Nanobody substitutions against a DsrE/DsrF-like family protein

The target is a DsrE/DsrF-like family protein from Pseudomonadota: MTLIKPAESLFLGLMGSPYSSDWTTTFFRLLPAALAQGCDVTVWTCGNATSITSSLMRRDGDPIHPDSPSHVCAHTMPQMAAGLLAAHPDTLRWYVCSYCMEERGASEQIEGPEIKLPFSFDTYLHQADQALVLGTK

The starting nanobody, numbered sequentially along its chain: QVQLQESGGGLVQPGGSLRLSCAASGDISDVFYMGWYRQSPGKQRELVATILDDGGTYHVYSVKGRFTISRENAKNAWYLQMNSLKPEDTGVYYCHAIDNSFRGSWGQGTQVTVSS

Here is the predicted structure of the unmutated complex.
């Protein structure tokens, strides 16, 4: 039994801090798998999760690990998002809550995500066949 | 950001092979993402394959097993090996690269025509 049918729509609401919990690991495994199955996916980021797509989080500007083979560990979250957005332009929509983005200082966003007023959350949630909300703080 | 130029397109019979090249104007060590896309007349540009700077690749279902994306840092280039070509593969092929500063670049495109 498949919990999510292929070629259906999925809403992923992201609320908490991406850098202080393991829910981002779940998200970055679930999202590519859903897209590979042909699902339409809508991502909504709010709260601290708006930083996932911040253009200020760049790998080549890290002074702490200049000689470390940290490239073996992972791409940054905005790199992962940018790659998925570029690869799935017709099936992946990514929205960033304008209020939370400004409040949390994540105002510099990569290309791809659309900035939306918080009232749009309800609309996208109700339009999807299935919904999952990750991160509470 | 790098400038990109595709080459290697042309006219080929069904079942034939082509190798596309995407040459960059400079060092590609700062490029983490590259994708090949194609556009048929009257249709939207669609993804064909992607490659990341860690070597990870992805191919869309319709080309999996027939096309292979690759990257050669020494030549500042990416390639798309296209085997078992079908008329449905006809279109303009574009490369798209994204660097670590999240700047995207597109090439001008190269025409691939598969017909008997």
């Amino acid at each position: 039994m498949t919990l999510i049918k292929p070629a259906e729509s999925l809403f992923l609401g992201l609320m908490g801090s991406p850098y202080s919990s393991d829910w981002t690991t779940t998200f970055f495994r679930l999202l590519p798998a859903a897209l590979a199955q042909g699902c339409d996916v809508t991502v909504w980021t709010c709260g601290n999760a708006t930083s996932i797509t911040s253009s200020l989080m760049r790998r080549d500007g890290d002074p702490i690990h200049p000689d470390s083979p940290s490239h073996v560990c992972a791409h940054t979250m905005p790199q992962m998002a940018a790659g998925l957005l570029a690869a799935h332009p017709d099936t992946l929509r990514w929205y960033v809550c304008s209020y939370c983005m400004e409040e949390r200082g994540a105002s510099e966003q990569i290309e791809g995500p659309e900035i939306k007023l918080p009232f749009s959350f309800d609309t996208y949630l109700h339009q999807a066949d299935q919904a999952l909300v990750l991160g509470t703080k | 950001q790098v400038q990109l130029q595709e080459s290697g397109g042309g006219l080929v019979q069904p079942g034939g092979s082509l190798r596309l090249s995407c040459a960059a104007s400079g060092d590609i060590s700062d490029v983490f993402y590259m994708g090949w896309y194609r556009q048929s007349p009257g249709k939207q540009r669609e993804l064909v394959a992607t490659i990341l700077d860690d070597g990870g690749t992805y191919h869309v279902y319709s080309v999996k097993g027939r096309f292979t994306i690759s990257r050669e840092n020494a030549k500042n280039a990416w390639y798309l090996q296209m085997n078992s070509l079908k008329p449905e593969d006809t279109g303009v092929y574009y490369c798209h690269a994204i660097d670590n500063s999240f700047r995207g670049s597109w090439g001008q495109g190269t025409q691939v025509t598969v017909s008997s």

All structures and effects described here come from computational predictions assessed at the binding interface, and none has been measured.

The first step, F32W + F102T, is predicted to impair binding severely. In the starting nanobody, Phe32 in CDR1 rests against the target's His75 and Gln79, while Phe102 in CDR3 covers the target's Ser55, Pro78, Gln79, Ala82 and Ile110. The variant has no reliable bound arrangement. Threonine may be too small to replace that ring, or tryptophan too bulky at 32. The starting design remains the parent sequence.

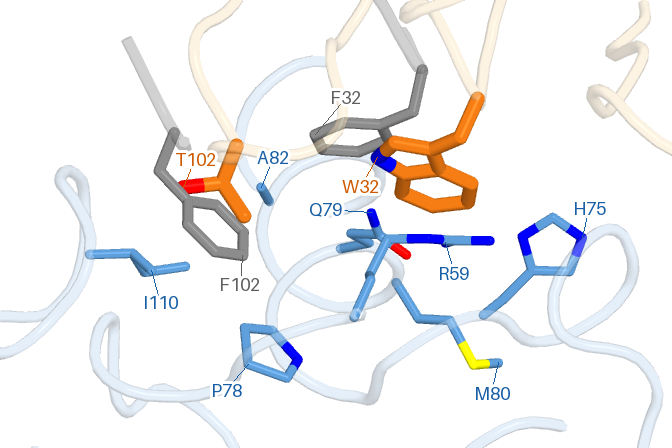
F32W + F102T near the target's His75, Pro78, Gln79 and Ile110, with old side chains gray, new ones orange and target residues blue. Only one of the repeated predictions is pictured each time, with dashes for its possible hydrogen bonds; the discussion ignores those that don't recur across predictions.

F32L + Y33S + D54I is also expected to reduce affinity greatly. It removes the nanobody's Phe32 ring, the Tyr33 ring lying against the target's Gly83 and Ala86, and CDR2's Asp54 beside the target's His75. The complex can no longer be modelled with confidence. Losing neighbouring aromatic residues plausibly uncovers the target's helix, although the isoleucine could also contribute.

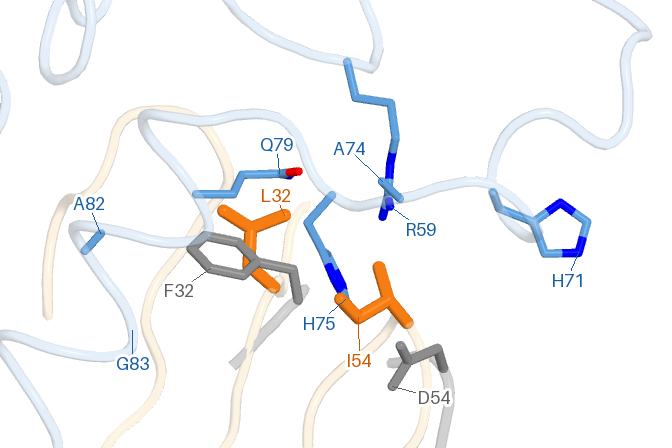
F32L and D54I, overlaid on the parent's pose, near the target's His75, Gln79 and Ala82.

With L52W + D54N + F102Y, binding is predicted to improve. In CDR2, Leu52 reaches only the target's His75, whereas Trp52 extends across Gln79, Met80 and Gly83 as well. Glycine's lack of a side chain probably leaves room for the broad indole. The nanobody's Asn54 keeps the contact with the target's His75 while shedding a negative charge.

In CDR3, Tyr102 retains most of the phenylalanine's contacts and adds hydrogen bonds to the target's Thr76 and Met57 backbone, as might be expected from a new hydroxyl. It gives up the target's Ala82, which the nanobody's Ile98 now meets. The substitutions cannot be credited separately, and all three enter the parent sequence.

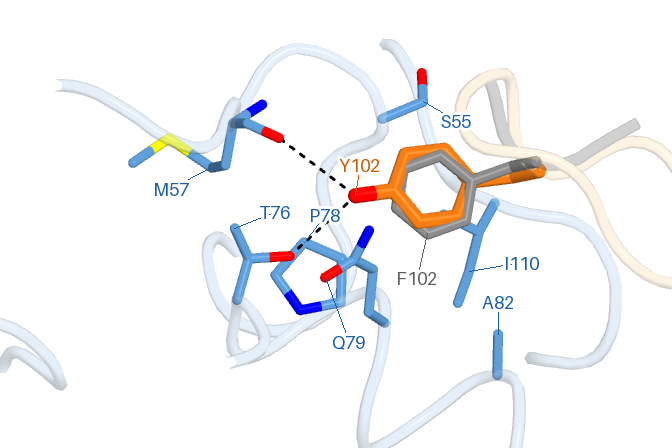
F102Y among the target's Ser55, Met57, Thr76, Pro78, Gln79 and Ile110.

A large loss of affinity is expected from Y102R alone. The nanobody's Tyr102 combines a flat ring against the target's Pro78 and Ile110 with hydrogen bonds to the nearby loops, and with arginine no dependable pose emerges. A flexible, charged side chain seems a poor match for this partly nonpolar site, so tyrosine stays.

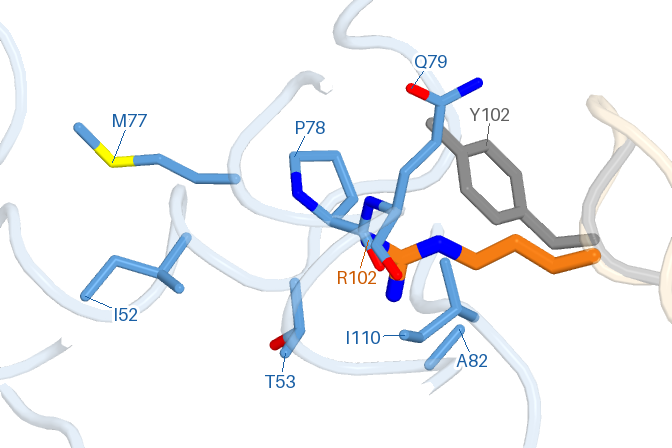
Y102R, superimposed on the parent's pose, near the target's Pro78, Gln79, Ala82 and Ile110.

Y58T is predicted to improve binding. Neither tyrosine nor threonine at this CDR2 position touches the target consistently, so the contacts do not explain the gain. An indirect effect on the loop's conformation is possible. Thr58 joins the parent sequence.

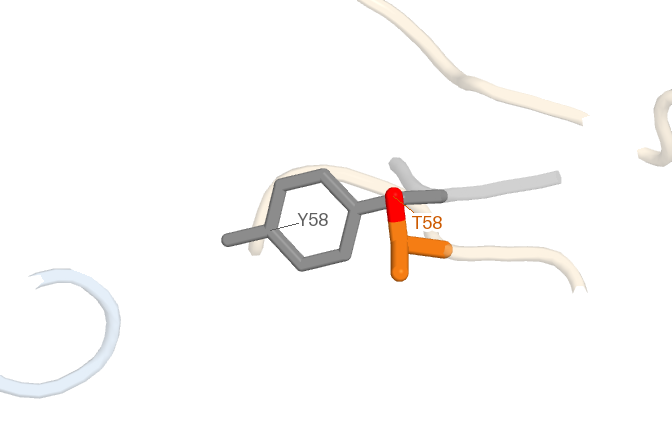
Y58T, with no target residue close enough to be drawn.

The next step, D53E, is expected to reduce affinity sharply. Asp53 in CDR2 forms a hydrogen bond with the target's His75, while Glu53 only grazes that residue. The charge is unchanged, which suggests that geometry matters: an extra methylene may carry the carboxylate past its partner. Aspartate is retained.

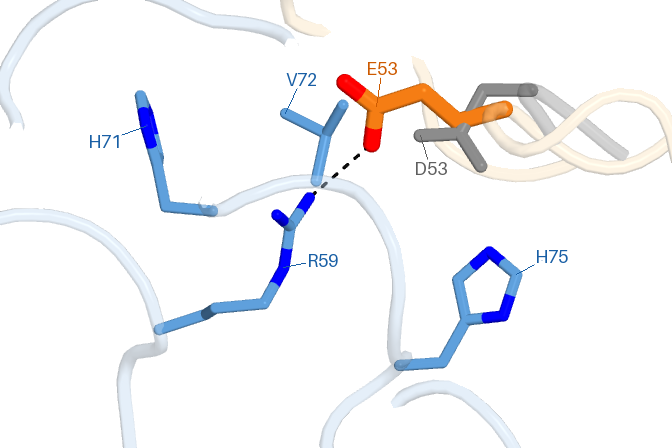
D53E near the target's Arg59, His71, Val72 and His75.

W52F + H96N + I98R is predicted to impair binding heavily. It shrinks the nanobody's ring over the target's Met80 and Gly83, replaces CDR3's His96, which only brushes the target's Ala86, and swaps Ile98 for a charged residue beside the target's Ala82. No credible complex results. Reduced coverage of the helix and a charge against a nonpolar surface are both plausible causes. The parent sequence is unchanged.

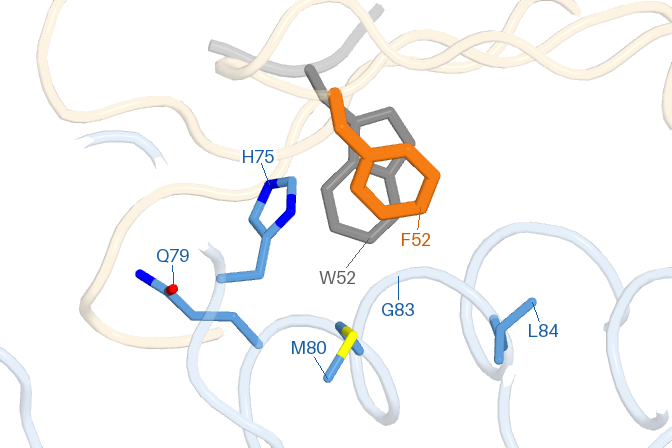
W52F beside the target's His75, Gln79, Met80, Gly83 and Leu84.

For T50R + W52R, the prediction is again much weaker binding. Thr50 in CDR2 sits at the edge of contact with the target's Ala87, and Trp52 spans the helix nearby. With arginine at both positions, the nanobody's placement becomes uncertain. This largely nonpolar stretch offers little to compensate for burying positive charges, which may explain the loss. Neither substitution is kept.

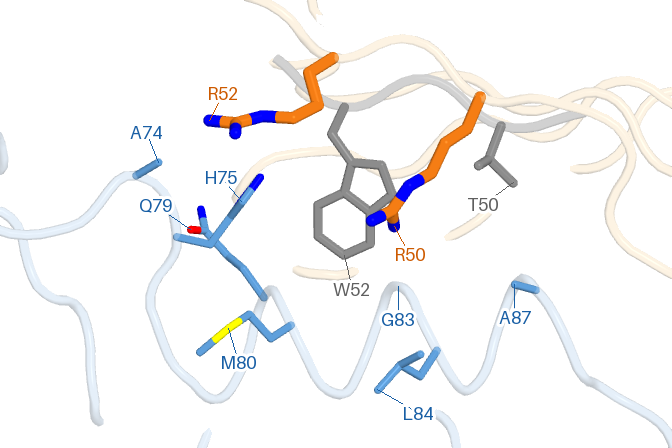
T50R + W52R near the target's His75, Met80, Gly83, Leu84 and Ala87.

T50I + N100Y + S101V is expected to lower affinity substantially. The nanobody's Thr50 makes little contact and Ser101 makes none that persists, but Asn100 in CDR3 hydrogen bonds to the target's Gln79. The variant yields no trustworthy pose and is set aside. Exchanging a compact amide for a large ring is a likely cause, though the other substitutions cannot be excluded.

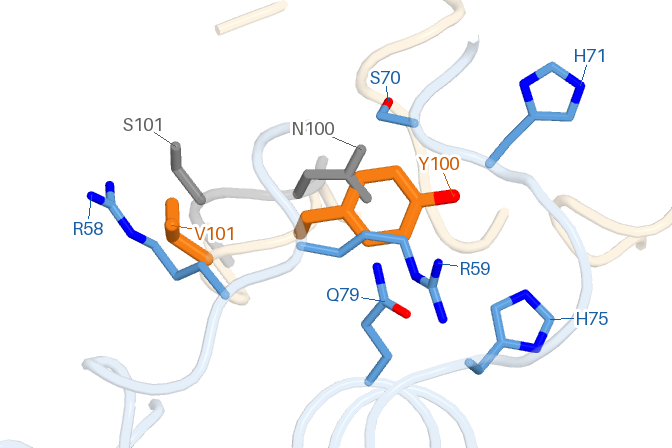
N100Y and S101V, overlaid on the parent's pose, near the target's Arg58, Arg59, His75 and Gln79.

Binding is predicted to be badly impaired by F32T + D53Y. The nanobody loses both the Phe32 ring against the target's Gln79 and the Asp53 carboxylate that hydrogen bonds to the target's His75, and no convincing bound model remains. Since even glutamate is poorly tolerated at 53, tyrosine may simply be too long there, but this step does not separate the two effects.

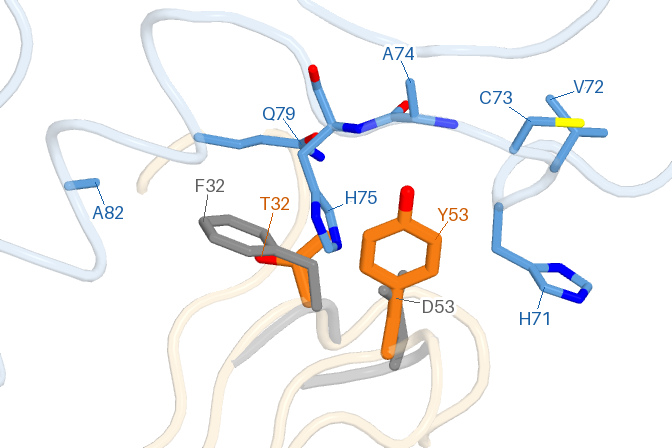
F32T + D53Y, placed on the parent's pose, near the target's His71, His75 and Gln79.

D30T + Y102H is expected to reduce affinity markedly. Position 30 in CDR1 has no stable target contact before or after. The nanobody's His102 still lies against the target's Ser55, Pro78, Gln79 and Ile110, but lacks tyrosine's hydrogen bond to Thr76. The shorter, more polar ring probably cannot reach that partner, although an indirect effect of Thr30 is possible. The parent sequence stands.

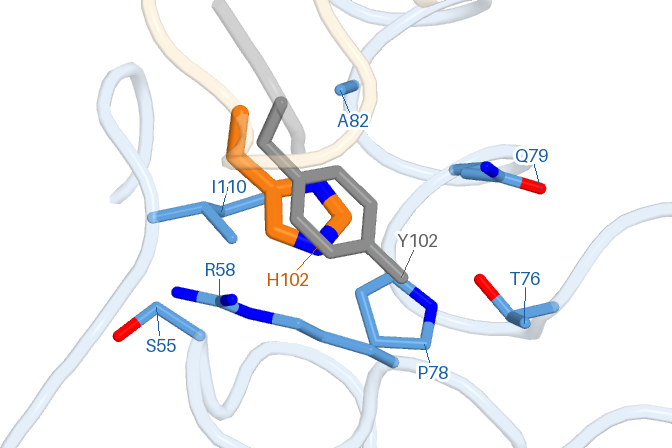
Y102H among the target's Ser55, Thr76, Pro78, Gln79 and Ile110.

W52H + N54S is predicted to impair binding greatly and is not carried forward. In the parent sequence, Trp52 and Asn54 both touch the target's His75, with the indole continuing to Gln79, Met80 and Gly83. The smaller replacements give no well-defined complex. This fits a need for broad nonpolar coverage at 52, though every replacement of the tryptophan so far comes with other substitutions.

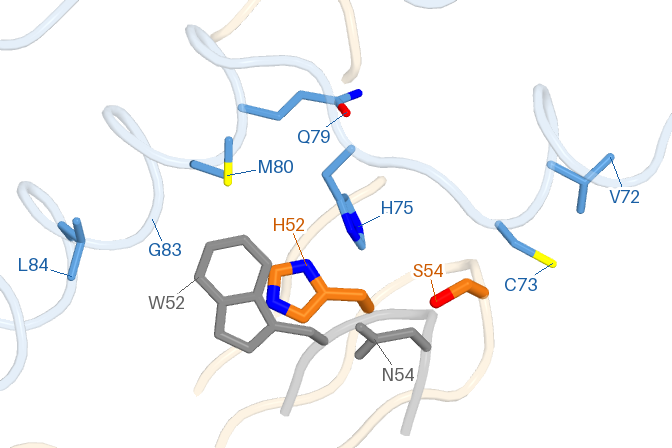
W52H + N54S near the target's His75, Gln79, Met80 and Gly83.

A steep drop in affinity is expected with F32V + N100R. Both original nanobody residues engage the target's Gln79, Phe32 through its ring and Asn100 through a hydrogen bond. The variant cannot be positioned reliably. Valine offers less surface, and arginine may be too long or be repelled by the target's nearby Arg59, so either could be responsible. Both original residues stay.

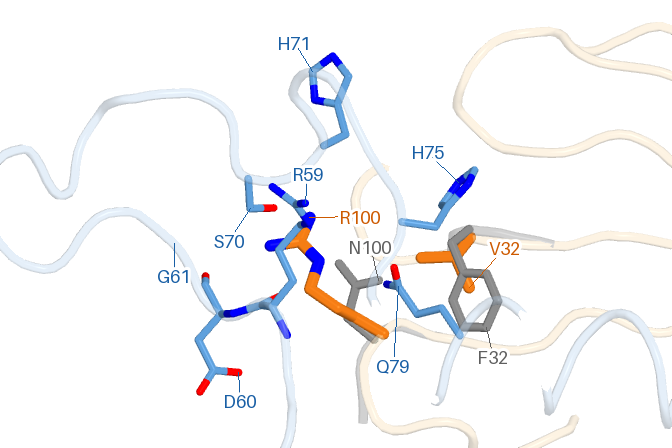
F32V + N100R, superimposed on the parent's pose, near the target's Arg59, His75 and Gln79.

D30G + S101R is predicted to improve binding. Like the aspartate before it, the nanobody's Gly30 makes no lasting target contact. In CDR3, Arg101 replaces an unengaged serine and sits close to the target's Arg58, a pairing of like charges that would ordinarily be unfavorable. The contacts therefore do not account for the gain, and neither substitution can be singled out. Both become part of the parent sequence.

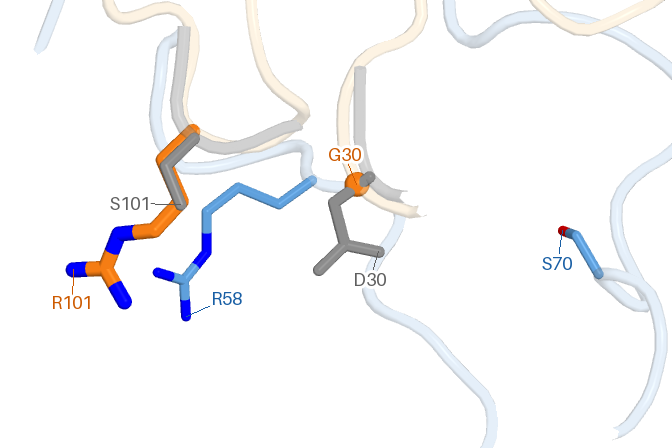
D30G + S101R, with the target's Arg58 and Ser70 drawn.

Y33N + Y102N is expected to reduce affinity severely. It takes the nanobody's Tyr33 off the target's Gly83 and Ala86, and removes Tyr102 from its site by the target's Pro78 and Ile110. The prediction settles on no dependable complex. Asparagine can form hydrogen bonds, but it presumably lacks the reach and flat surface these positions need. The tyrosines are retained.

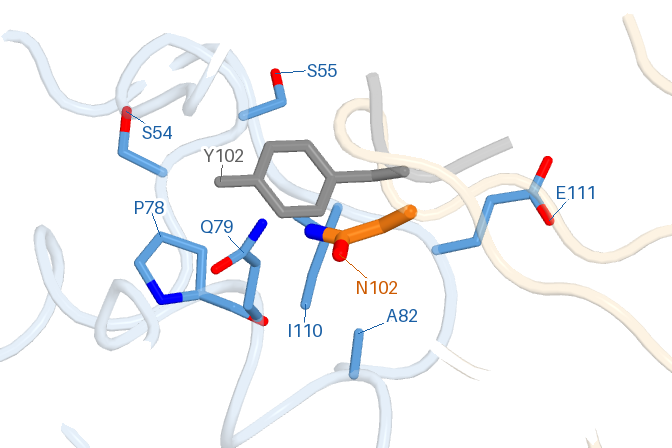
Y102N, overlaid on the parent's pose, near the target's Ser55, Pro78, Gln79 and Ile110.

On its own, Y102W is predicted to impair binding strongly. The nanobody's Trp102 keeps the tyrosine's packing partners, extends to the target's Arg58 and Ala82, and hydrogen bonds to the Ser55 backbone. However, the bonds to the target's Thr76 and Met57 backbone disappear. Broader contact does not compensate, suggesting that the site depends on ring shape and the placement of a polar group. Tyr102 stays.

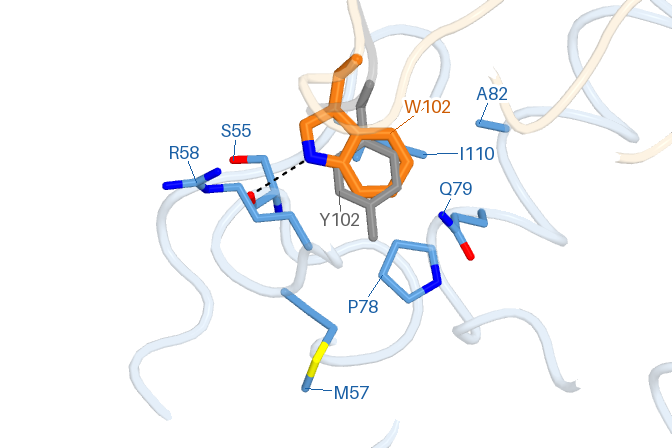
Y102W among the target's Ser55, Met57, Arg58, Pro78, Gln79, Ala82 and Ile110.

The best design overall carries D30G + L52W + D54N + Y58T + S101R + F102Y. It is predicted to bind far better than the starting nanobody, with moderate confidence in the modelled interface.

Its sequence is: QVQLQESGGGLVQPGGSLRLSCAASGDISGVFYMGWYRQSPGKQRELVATIWDNGGTTHVYSVKGRFTISRENAKNAWYLQMNSLKPEDTGVYYCHAIDNRYRGSWGQGTQVTVSS

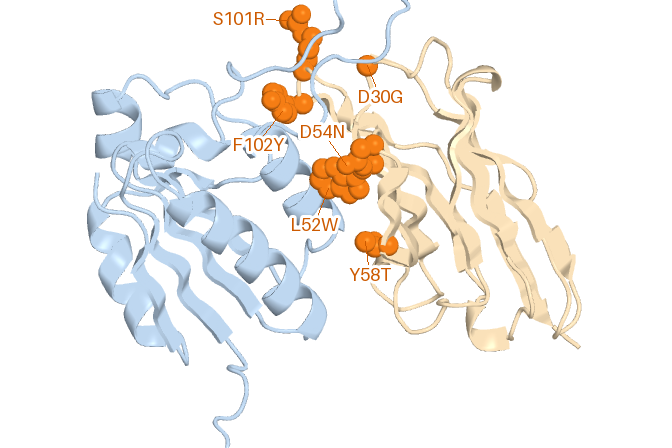
The whole final complex, with the target pale blue, the nanobody pale orange and side chains that differ from the start as orange spheres.

The predictions favor a binder that covers the target's helical surface from Pro78 to Ala87 with aromatic and other nonpolar side chains. The nanobody's Trp52 spans the target's His75, Gln79, Met80 and Gly83, with Phe32 against His75 and Gln79, Tyr33 against Gly83 and Ala86, and Ile98 against Ala82. From the framework, Leu47 meets the target's Ala87 and Tyr37 hydrogen bonds to the Ala86 backbone, though neither is varied here.

Around that surface, the predictions favor precisely placed polar groups. The clearest preferences, each supported by single substitutions, are a short aspartate at nanobody position 53 for the target's His75, and tyrosine at 102, whose ring lies by the target's Pro78 and Ile110 while it hydrogen bonds to Thr76 and the Met57 backbone. Compact amides also appear suitable, with the nanobody's Asn100 bonding to the target's Gln79 and Asn54 beside His75. Nanobody positions 30, 58 and 101 offer room for change, although the contacts leave those predicted gains unexplained.

The models argue against lengthening the nanobody's Asp53 or replacing Tyr102, even with a larger ring. With less certainty, because the substitutions come in groups, they also disfavor replacing the rings at 32, 33 and 52, enlarging Asn100, and placing arginine against the nonpolar face of the target's helix.